# Side-chain swaps in a minibinder against SlyA

The starting design was a 64-residue minibinder whose three helices lay against the transcriptional regulator SlyA from Oscillospiraceae.

Target sequence: MNDDIRFIVGLLGQIHILHRIYVHRALSATDIYFGQFPILEYVEKHEKCTQRELADTLQVSPPSIATSVKRMQKTGLLEKENDENDLRRTRISITEKGRAQMNQCRRAFDMIDLQMFEGFSEEETALFKEYLSRVIANLTTDEFRGKTMFSLIQTMTNEKHAQLRGKEGSI

Starting binder sequence: DDDDDDDDNAIVGRFFAYRFYEAFERGDFSRASQILRRFENFSKRTGSEAAVDAFFYWLRLLIF

Here is the predicted structure of the unmutated complex.
């Protein structure tokens, strides 16, 4: 095996790990968890929405949404206006802290990708794109040709599921 | 309005990506596959490219 090939494959792994570290640090600088970000985003756009509207739009159970909203209220990201006699009439709004932290996350996520390519010329970026595309094409054998990214992830997930079932059968 | 629907559909896409990732990382591949099928049905029903784009962008942040 070419030593450069082995080294380059290792670099892909290092890029993955470093990118994960920066994403984690961006969130850790706020009170926001990944699962909360889309919830806050909806509330930011739909101020004074109900928990039912939120649950319906995100297609999750009302108890799951209630738990998430309660946690975000405790950390000061959301606020509620309750009807004392009917919790189904609660209205949810993003706080000034919640909006500021959402904007902080958005800026940080955008900057990670820009940081990775700092100092690259247009020509260097184009060559990098070309080489990555050729590596992907070499892996895209007949069974993967024409498959969407969605289909590839489904294939990966199904194979992991089948592997787990195979191990259970070995017991 | 179509633009408002696209924004909401993008938010849904990001949330599905998180739910898929959470199930996948804990080894619940049956649940992960179910979530992925539910999102596929959502994307077909709405025709939303914004939801699909948001799903894969967010999943990239989570998986990488």
């Amino acid at each position: 095996m070419n030593d450069d090939i082995r080294f380059i494959v290792g670099l892909l792994g290092q890029i993955h790990i470093l990118h994960r570290i920066y994403v984690h640090r961006a969130l850790s600088a706020t009170d926001i968890y990944f699962g909360q970000f889309p919830i806050l985003e909806y509330v930011e756009k739909h101020e004074k929405c109900t928990q039912r509207e939120l649950a319906d739009t995100l297609q999750v159970s009302p108890p799951s949404i209630a738990t998430s909203v309660k946690r975000m209220q405790k950390t000061g990201l959301l606020e509620k206006e309750n009807d004392e006699n009917d919790l189904r009439r609660t209205r949810i709004s993003i706080t000034e802290k919640g909006r500021a932290q959402m904007n902080q996350c958005r800026r940080a996520f955008d900057m990670i990708d820009l940081q990775m390519f700092e100092g690259f010329s247009e020509e260097e970026t184009a060559l990098f794109k070309e080489y990555l595309s050729r590596v992907i094409a070499n892996l895209t054998t007949d069974e993967f040709r024409g498959k969407t990214m969605f289909s590839l992830i489904q294939t990966m997930t199904n194979e992991k599921h089948a592997q787990l079932r195979g191990k259970e059968g070995s017991i | 309005d179509d633009d408002d629907d696209d924004d909401d559909n993008a938010i849904v896409g990001r949330f599905f990506a998180y739910r898929f990732y959470e199930a996948f990382e804990r080894g619940d591949f049956s649940r992960a596959s179910q979530i992925l099928r539910r999102f596929e049905n959502f994307s077909k029903r709405t025709g939303s490219e914004a939801a699909v784009d948001a799903f894969f962008y967010w999943l990239r942040l989570l998986i990488f």

All structures and binding effects described here were predicted by computation, and none was measured in a laboratory.

Binder helix 1 ran from the target's K45 and H46, across a largely nonpolar surface around P38 and L58, to M156 and T157. Helix 2 followed the target's helix from F150 to H161. Helix 3 also reached the target's F150, covered its aromatic F34, F37 and F109, and made polar contacts with its H19 and D113.

## Design 1: E40Y/W58F/L62F

E40Y/W58F/L62F left predicted affinity about the same, and the starting design was retained. In the binder, Y40 still met the target's F150, and F62 its F34. The smaller ring at position 58 stayed against the target's F34 and F37 but exchanged F109 for P38, so much the same surface was covered.

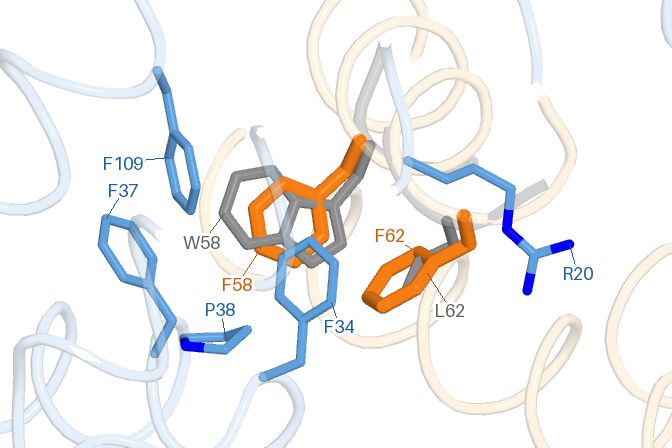
W58F and L62F near the target's F34, F37, P38 and F109, with old side chains gray, new ones orange and target residues blue. Each close-up shows one of several predicted models, with close polar atoms joined by dashes; some don't hold up in repeat predictions, and the text doesn't count them.

## Design 2: W58F/R60H

W58F/R60H was predicted to be tolerated, without enough gain to be kept. Binder F58 shifted as before. Histidine at position 60 touched the target's H19 but lacked arginine's hydrogen bond to it and the salt bridge to target D113. Binder Y57 gained a hydrogen bond to that aspartate, which may have compensated.

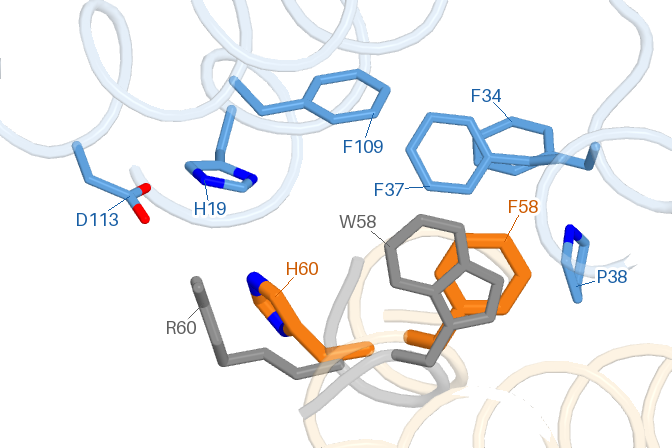
W58F and R60H with the target's H19, F34, F37 and D113.

## Design 3: V12H/L61I

With V12H/L61I the modelled interaction got weaker, and both swaps were dropped. On helix 1, valine had rested against the target's T57, whereas histidine found no steady partner. On helix 3, I61 kept the target's F34 and added H19 and V23. Since binder F16 also left target Q59, disturbance of helix 1 seemed the likelier cause.

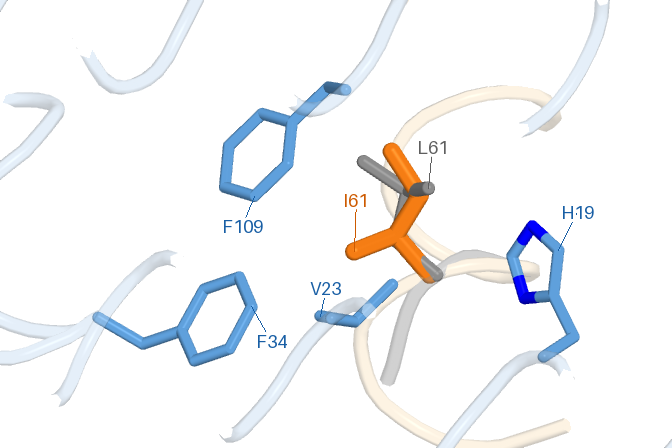
L61I among the target's H19, V23, F34 and F109.

## Design 4: D8F/I63A

D8F/I63A was predicted to destabilize the complex and was set aside. Binder D8 had formed a salt bridge with the target's K45 and a hydrogen bond with its H46. Phenylalanine could make neither and lay against target T57. Position 63 only grazed the target with either side chain, so the lost polar contacts offered the simpler explanation.

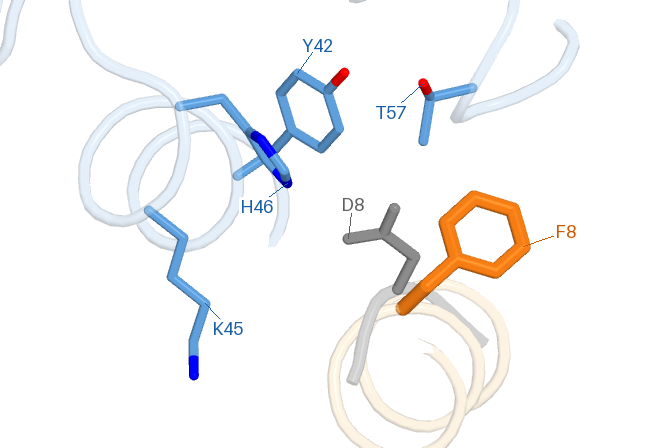
D8F beside the target's Y42, K45, H46 and T57.

## Design 5: F15M/W58D

F15M/W58D made little difference to predicted affinity and was not adopted. Binder M15 kept the target's P38, L58 and V60 but not I39. Aspartate at position 58 gave up the target's F37 and F109, stayed beside F34 and formed a salt bridge with R106, perhaps offsetting the lost aromatic packing.

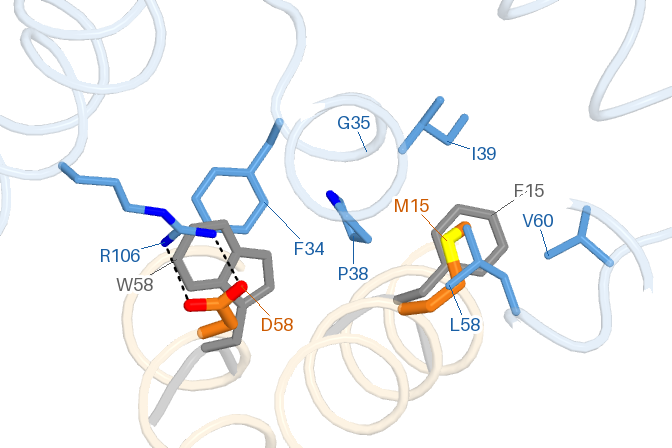
F15M and W58D with the target's F34, P38, L58, V60 and R106.

## Design 6: D7E/F15M

D7E/F15M was expected to give a stronger binder, and this became the best design so far. On helix 1, E7 preserved the salt bridge to the target's K45, while M15 again met its P38, L58 and V60 and lost I39. Glutamate's reach or methionine's flexibility may have eased the fit, but the contacts did not explain the gain.

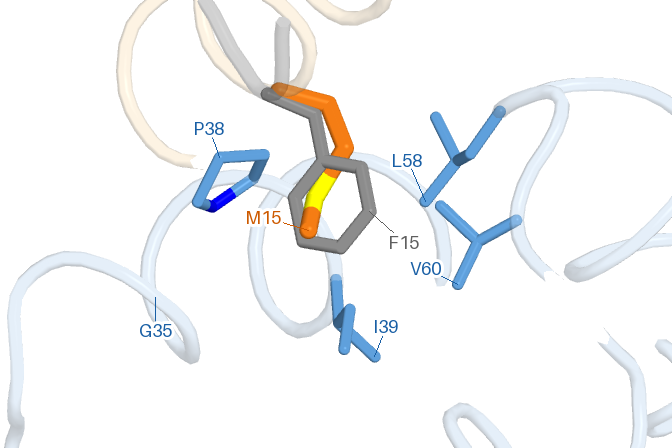
F15M against the target's P38, I39, L58 and V60.

## Design 7: Y18T/F20L

Predicted affinity was lower with Y18T/F20L, so design 6 remained the best design so far. Both swaps removed rings from helix 1. Threonine kept the target's G35 but no longer reached F34, and leucine only brushed target I153, against which phenylalanine had sat. Either loss of nonpolar packing could have been responsible.

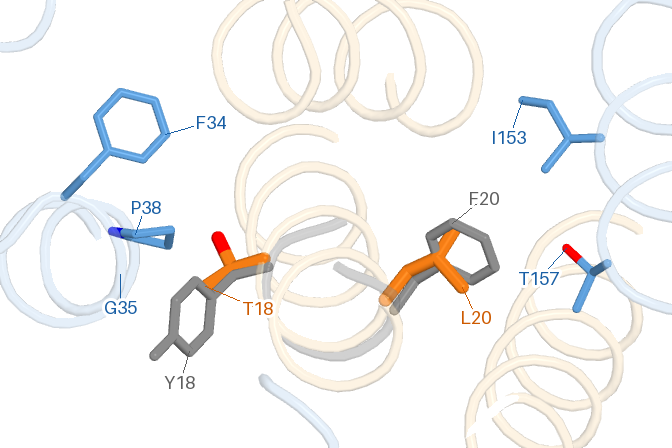
Y18T and F20L near the target's F34, G35 and I153.

## Design 8: F29Y/I63G

F29Y/I63G was predicted to stabilize the complex, and both swaps were carried forward. On helix 2, Y29 kept the target's K160 and H161, though in this model not T157 or L164. In the binder's tail, G63 made a backbone hydrogen bond to target H16, which isoleucine had hardly touched, and F64 settled onto the target's I153 and M156. Glycine's backbone freedom may have let the tail lie better, although neither swap was tested alone.

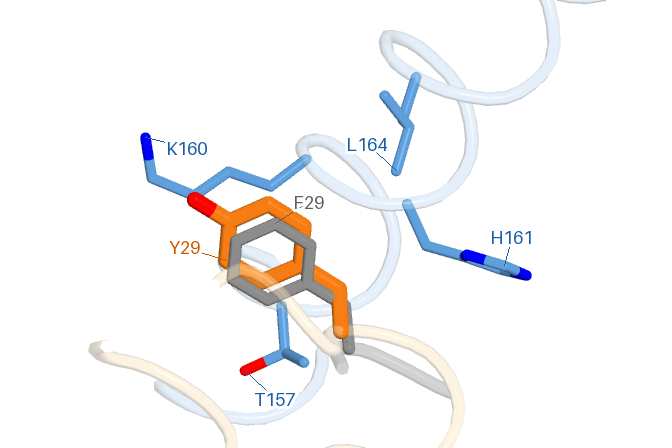
F29Y alongside the target's T157, K160, H161 and L164.

## Design 9: F24Y/W58F/R60W

With F24Y/W58F/R60W the modelled interaction got stronger, making this the best design so far. Binder Y24 kept the target's M156 and T157 but lost K160, and binder F58 again traded target F109 for P38. Tryptophan at position 60 surrendered the salt bridge to target D113, and binder Y57 took up that aspartate through a hydrogen bond.

Unlike histidine in design 2, tryptophan preserved the hydrogen bond to target H19, which its indole NH can donate. Because W58F had appeared in two neutral designs, the other swaps or the combination probably mattered more.

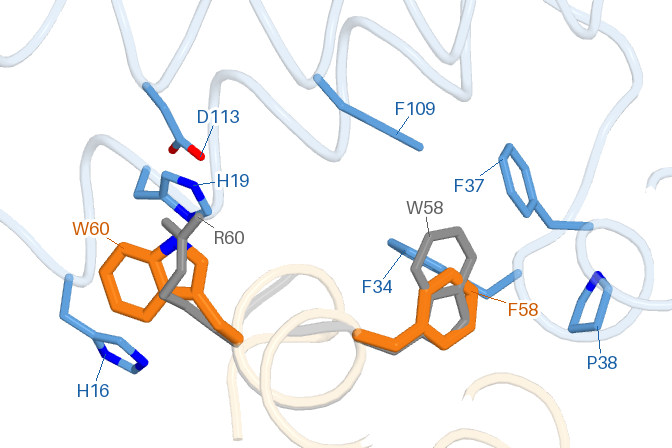
W58F and R60W with the target's H19, F34, F37, P38 and D113.

## Design 10: R37S/F42Y

R37S/F42Y was predicted to be tolerated but no better, and design 9 was retained. On helix 2, serine formed a hydrogen bond with the target's Q154, which arginine had only skimmed. Such a bond may add little when water can satisfy both partners. Either ring at binder position 42 scarcely reached target Q59.

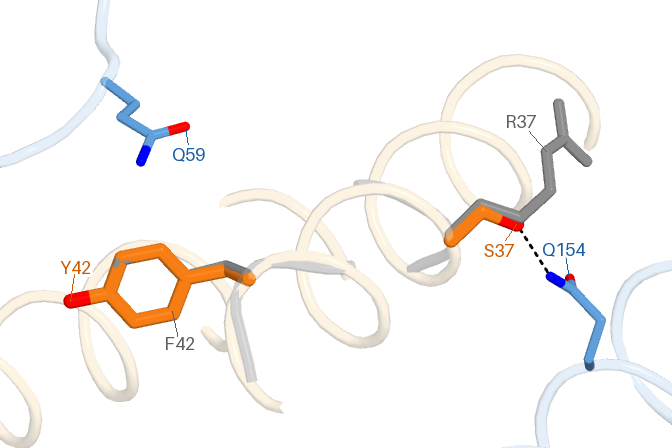
R37S and F42Y near the target's Q154 and Q59.

## Design 11: D8E/F16Q

D8E/F16Q left the modelled interaction about as strong and was not kept. Binder E8 lost the salt bridge to target K45, but held the hydrogen bond to H46 and touched T57. Glutamine at position 16 replaced ring packing against target Q59 with hydrogen bonding to the backbone of L58 and Q59, apparently an even exchange overall.

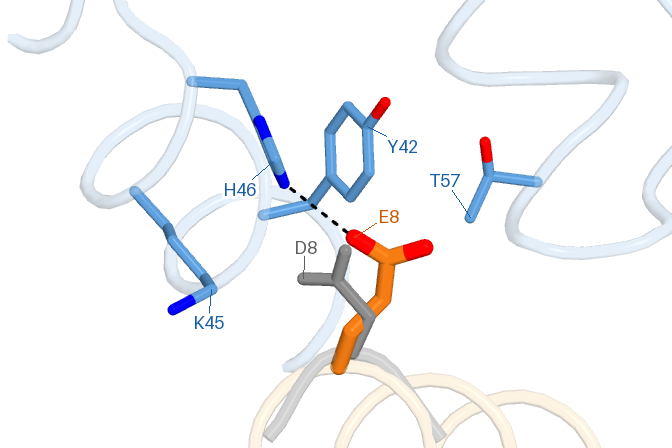
D8E beside the target's Y42, K45, H46 and T57.

## Design 12: D8E/F42Y

Predicted affinity hardly moved with D8E/F42Y, and design 9 stayed in place. Binder E8 again kept the target's H46 while exchanging K45 for T57, and the new tyrosine remained at the fringe near target Q59. The salt bridge from position 8 thus appeared dispensable, at least with glutamate there.

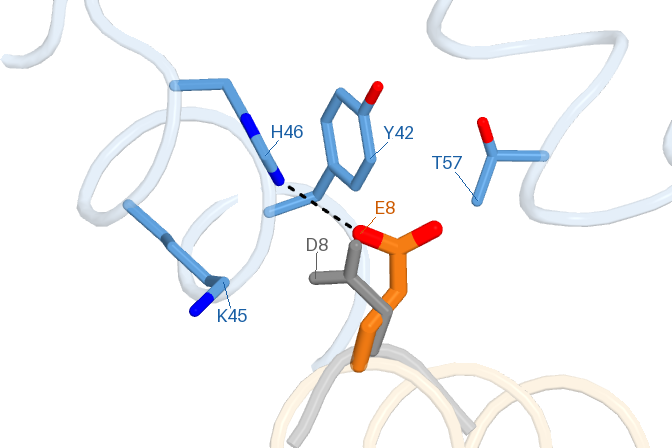
D8E with the target's K45, H46 and T57.

## Design 13: D8E/N9A/F16Q

D8E/N9A/F16Q was expected to bind about as well as design 9 and did not replace it. Binder E8 and Q16 repeated their contacts from design 11. The additional swap, N9A, fell where neither side chain had a lasting target contact, consistent with its lack of effect.

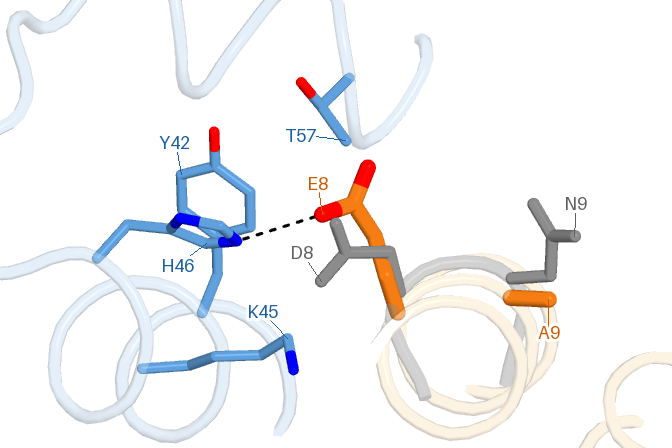
D8E and N9A near the target's Y42, K45, H46 and T57.

## Design 14: I11K/F42L

I11K/F42L was predicted to be severely damaging and was discarded. Binder I11 had nestled among the target's P38, E41 and Y42, whereas lysine touched only E41. The nearby binder residues D4, E7 and R14 lost contacts too. Leucine at position 42 gave up only a marginal touch on target Q59, so the likelier cause was a charge placed in a site suited to a branched hydrocarbon.

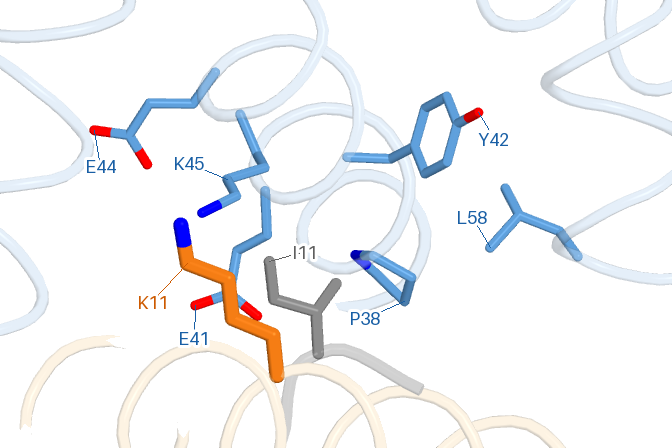
I11K among the target's P38, E41, Y42 and K45.

## Design 15: D8Y/E40D/L62P

The modelled interaction got much weaker with D8Y/E40D/L62P, and none of the swaps was kept. Like phenylalanine earlier, tyrosine at position 8 abandoned the target's K45 and H46 for T57. The binder's shorter D40 lost target F150. Proline at position 62 still met target F34 but, lacking a backbone NH, may have strained the end of helix 3. Any of these could have contributed.

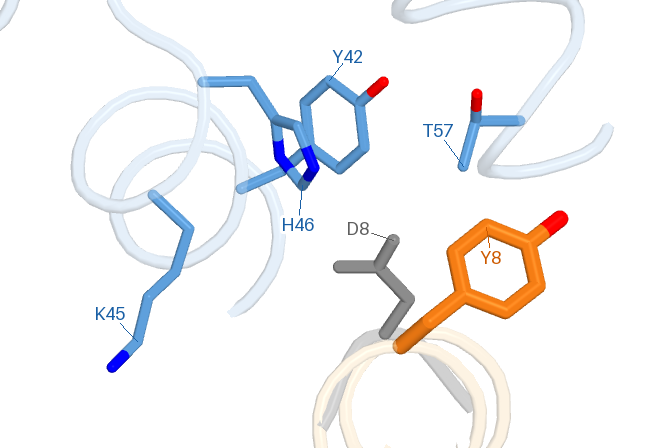
D8Y beside the target's Y42, K45, H46 and T57.

## Design 16: E7N/V12M/F64W

E7N/V12M/F64W was expected to give a weaker binder and was dropped. The binder's uncharged N7 still touched target K45 but could not form the salt bridge. Methionine at position 12 moved from the target's T57 to L58 and Q59, and binder F16 lost its contact there, as in design 3. The tail's W64 kept the target's I153 and M156, which suggested that the trouble lay in helix 1.

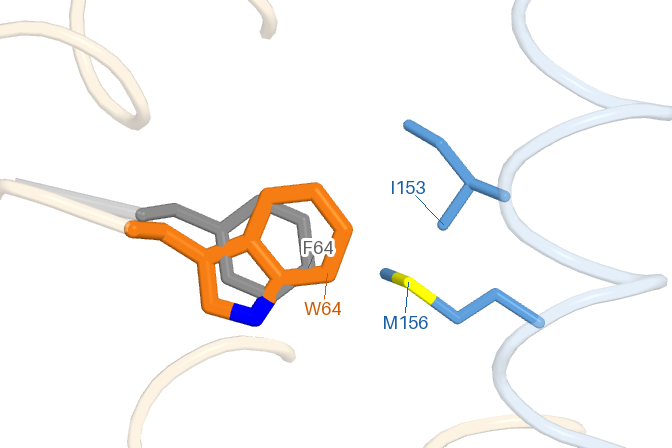
F64W against the target's I153 and M156.

## Design 17: Y24R/E40D/L62Y

Predicted affinity was far lower with Y24R/E40D/L62Y, leaving design 9 the best design so far. Arginine at position 24 only grazed the target's M156 and T157, which the ring had covered. Binder D40 kept target F150 this time, and binder Y62 added a hydrogen bond to the backbone of target F34. Losing the ring at position 24 was a plausible cause, although E40D had now appeared in two large predicted losses.

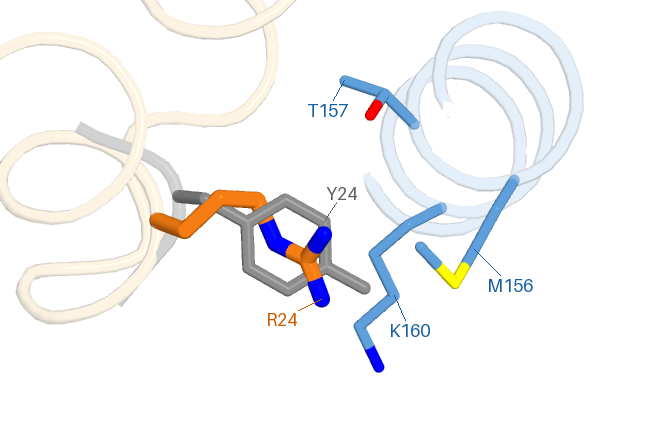
Y24R near the target's M156, T157 and K160.

## Design 18: V12I/F56H/L61Y

V12I/F56H/L61Y was predicted to be tolerated, with no clear gain, and was not adopted. Binder I12, branched like valine, stayed on target T57. On helix 3, H56 kept the target's M149 and F150 but lost I153. Tyrosine at position 61 extended beyond the target's F34 and F109 to H19 and V23 and hydrogen-bonded to D113. Gains and losses may have cancelled.

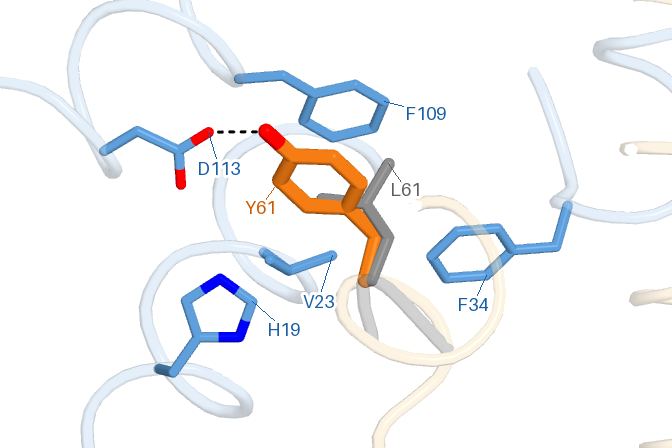
L61Y among the target's H19, V23, F34, F109 and D113.

## Design 19: R19M/Y57W

R19M/Y57W left predicted affinity essentially unchanged and was not carried forward. Binder M19 lay against target V60, where arginine had hydrogen-bonded to the backbone of neighboring Q59. Binder W57 gave up tyrosine's hydrogen bond to target D113 and met F109 instead. New nonpolar packing seemed to make up for the lost polar contacts.

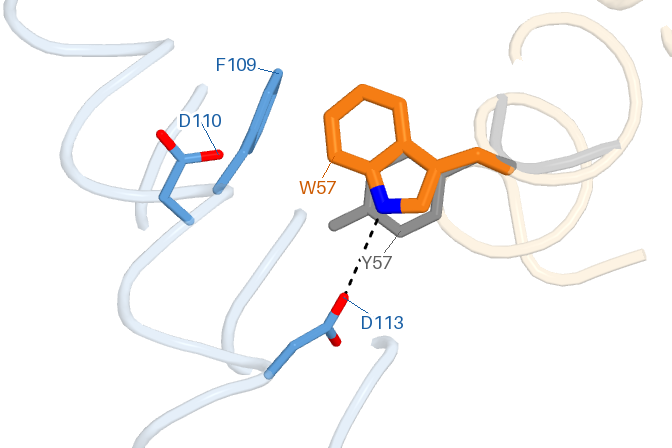
Y57W beside the target's F109, D110 and D113.

## The final design and what the target wants

Design 9 was the best overall. It carried D7E/F15M/F24Y/F29Y/W58F/R60W/I63G, its interface was modelled with confidence, and its predicted affinity was far higher than that of the starting design.

Final binder sequence: DDDDDDEDNAIVGRMFAYRFYEAYERGDYSRASQILRRFENFSKRTGSEAAVDAFFYFLWLLGF

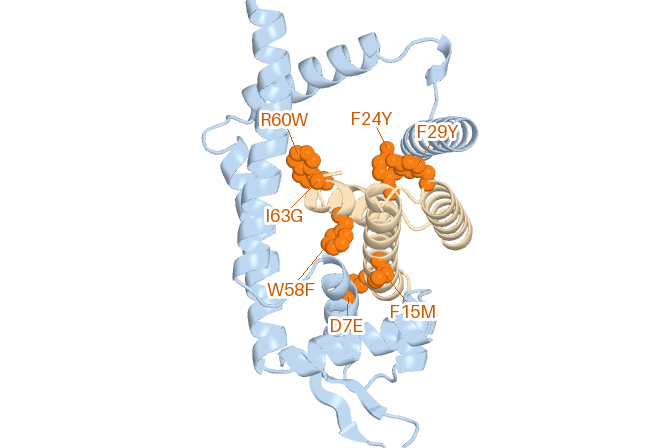
The final complex, with the target pale blue, the binder pale orange and side chains that differ from the start as orange spheres.

On helix 1, the predictions favored acidic residues at positions 7 and 8, facing the target's K45 and H46. They favored isoleucine at 11 and methionine at 15 around target P38, valine or isoleucine at 12 against target T57, and aromatic rings at binder positions 18, 20 and 24.

Elsewhere, binder L36, F39 and F56 covered the nonpolar surface around target F150, and binder Y29 lay by target K160 and H161. Binder F58, L61 and L62 gathered around target F34, though position 58 accepted varied chemistry. The favored combination also included hydrogen-bonding rings at 57 and 60, facing the target's D113 and H19, and glycine at 63.

The predictions disfavored designs with lysine at binder position 11, a ring at 8, asparagine at 7, histidine or methionine at 12, rings removed from 18, 20 or 24, aspartate at 40, or proline or tyrosine at 62. Because these swaps came in groups, each preference remained an inference from the contacts and combined outcomes.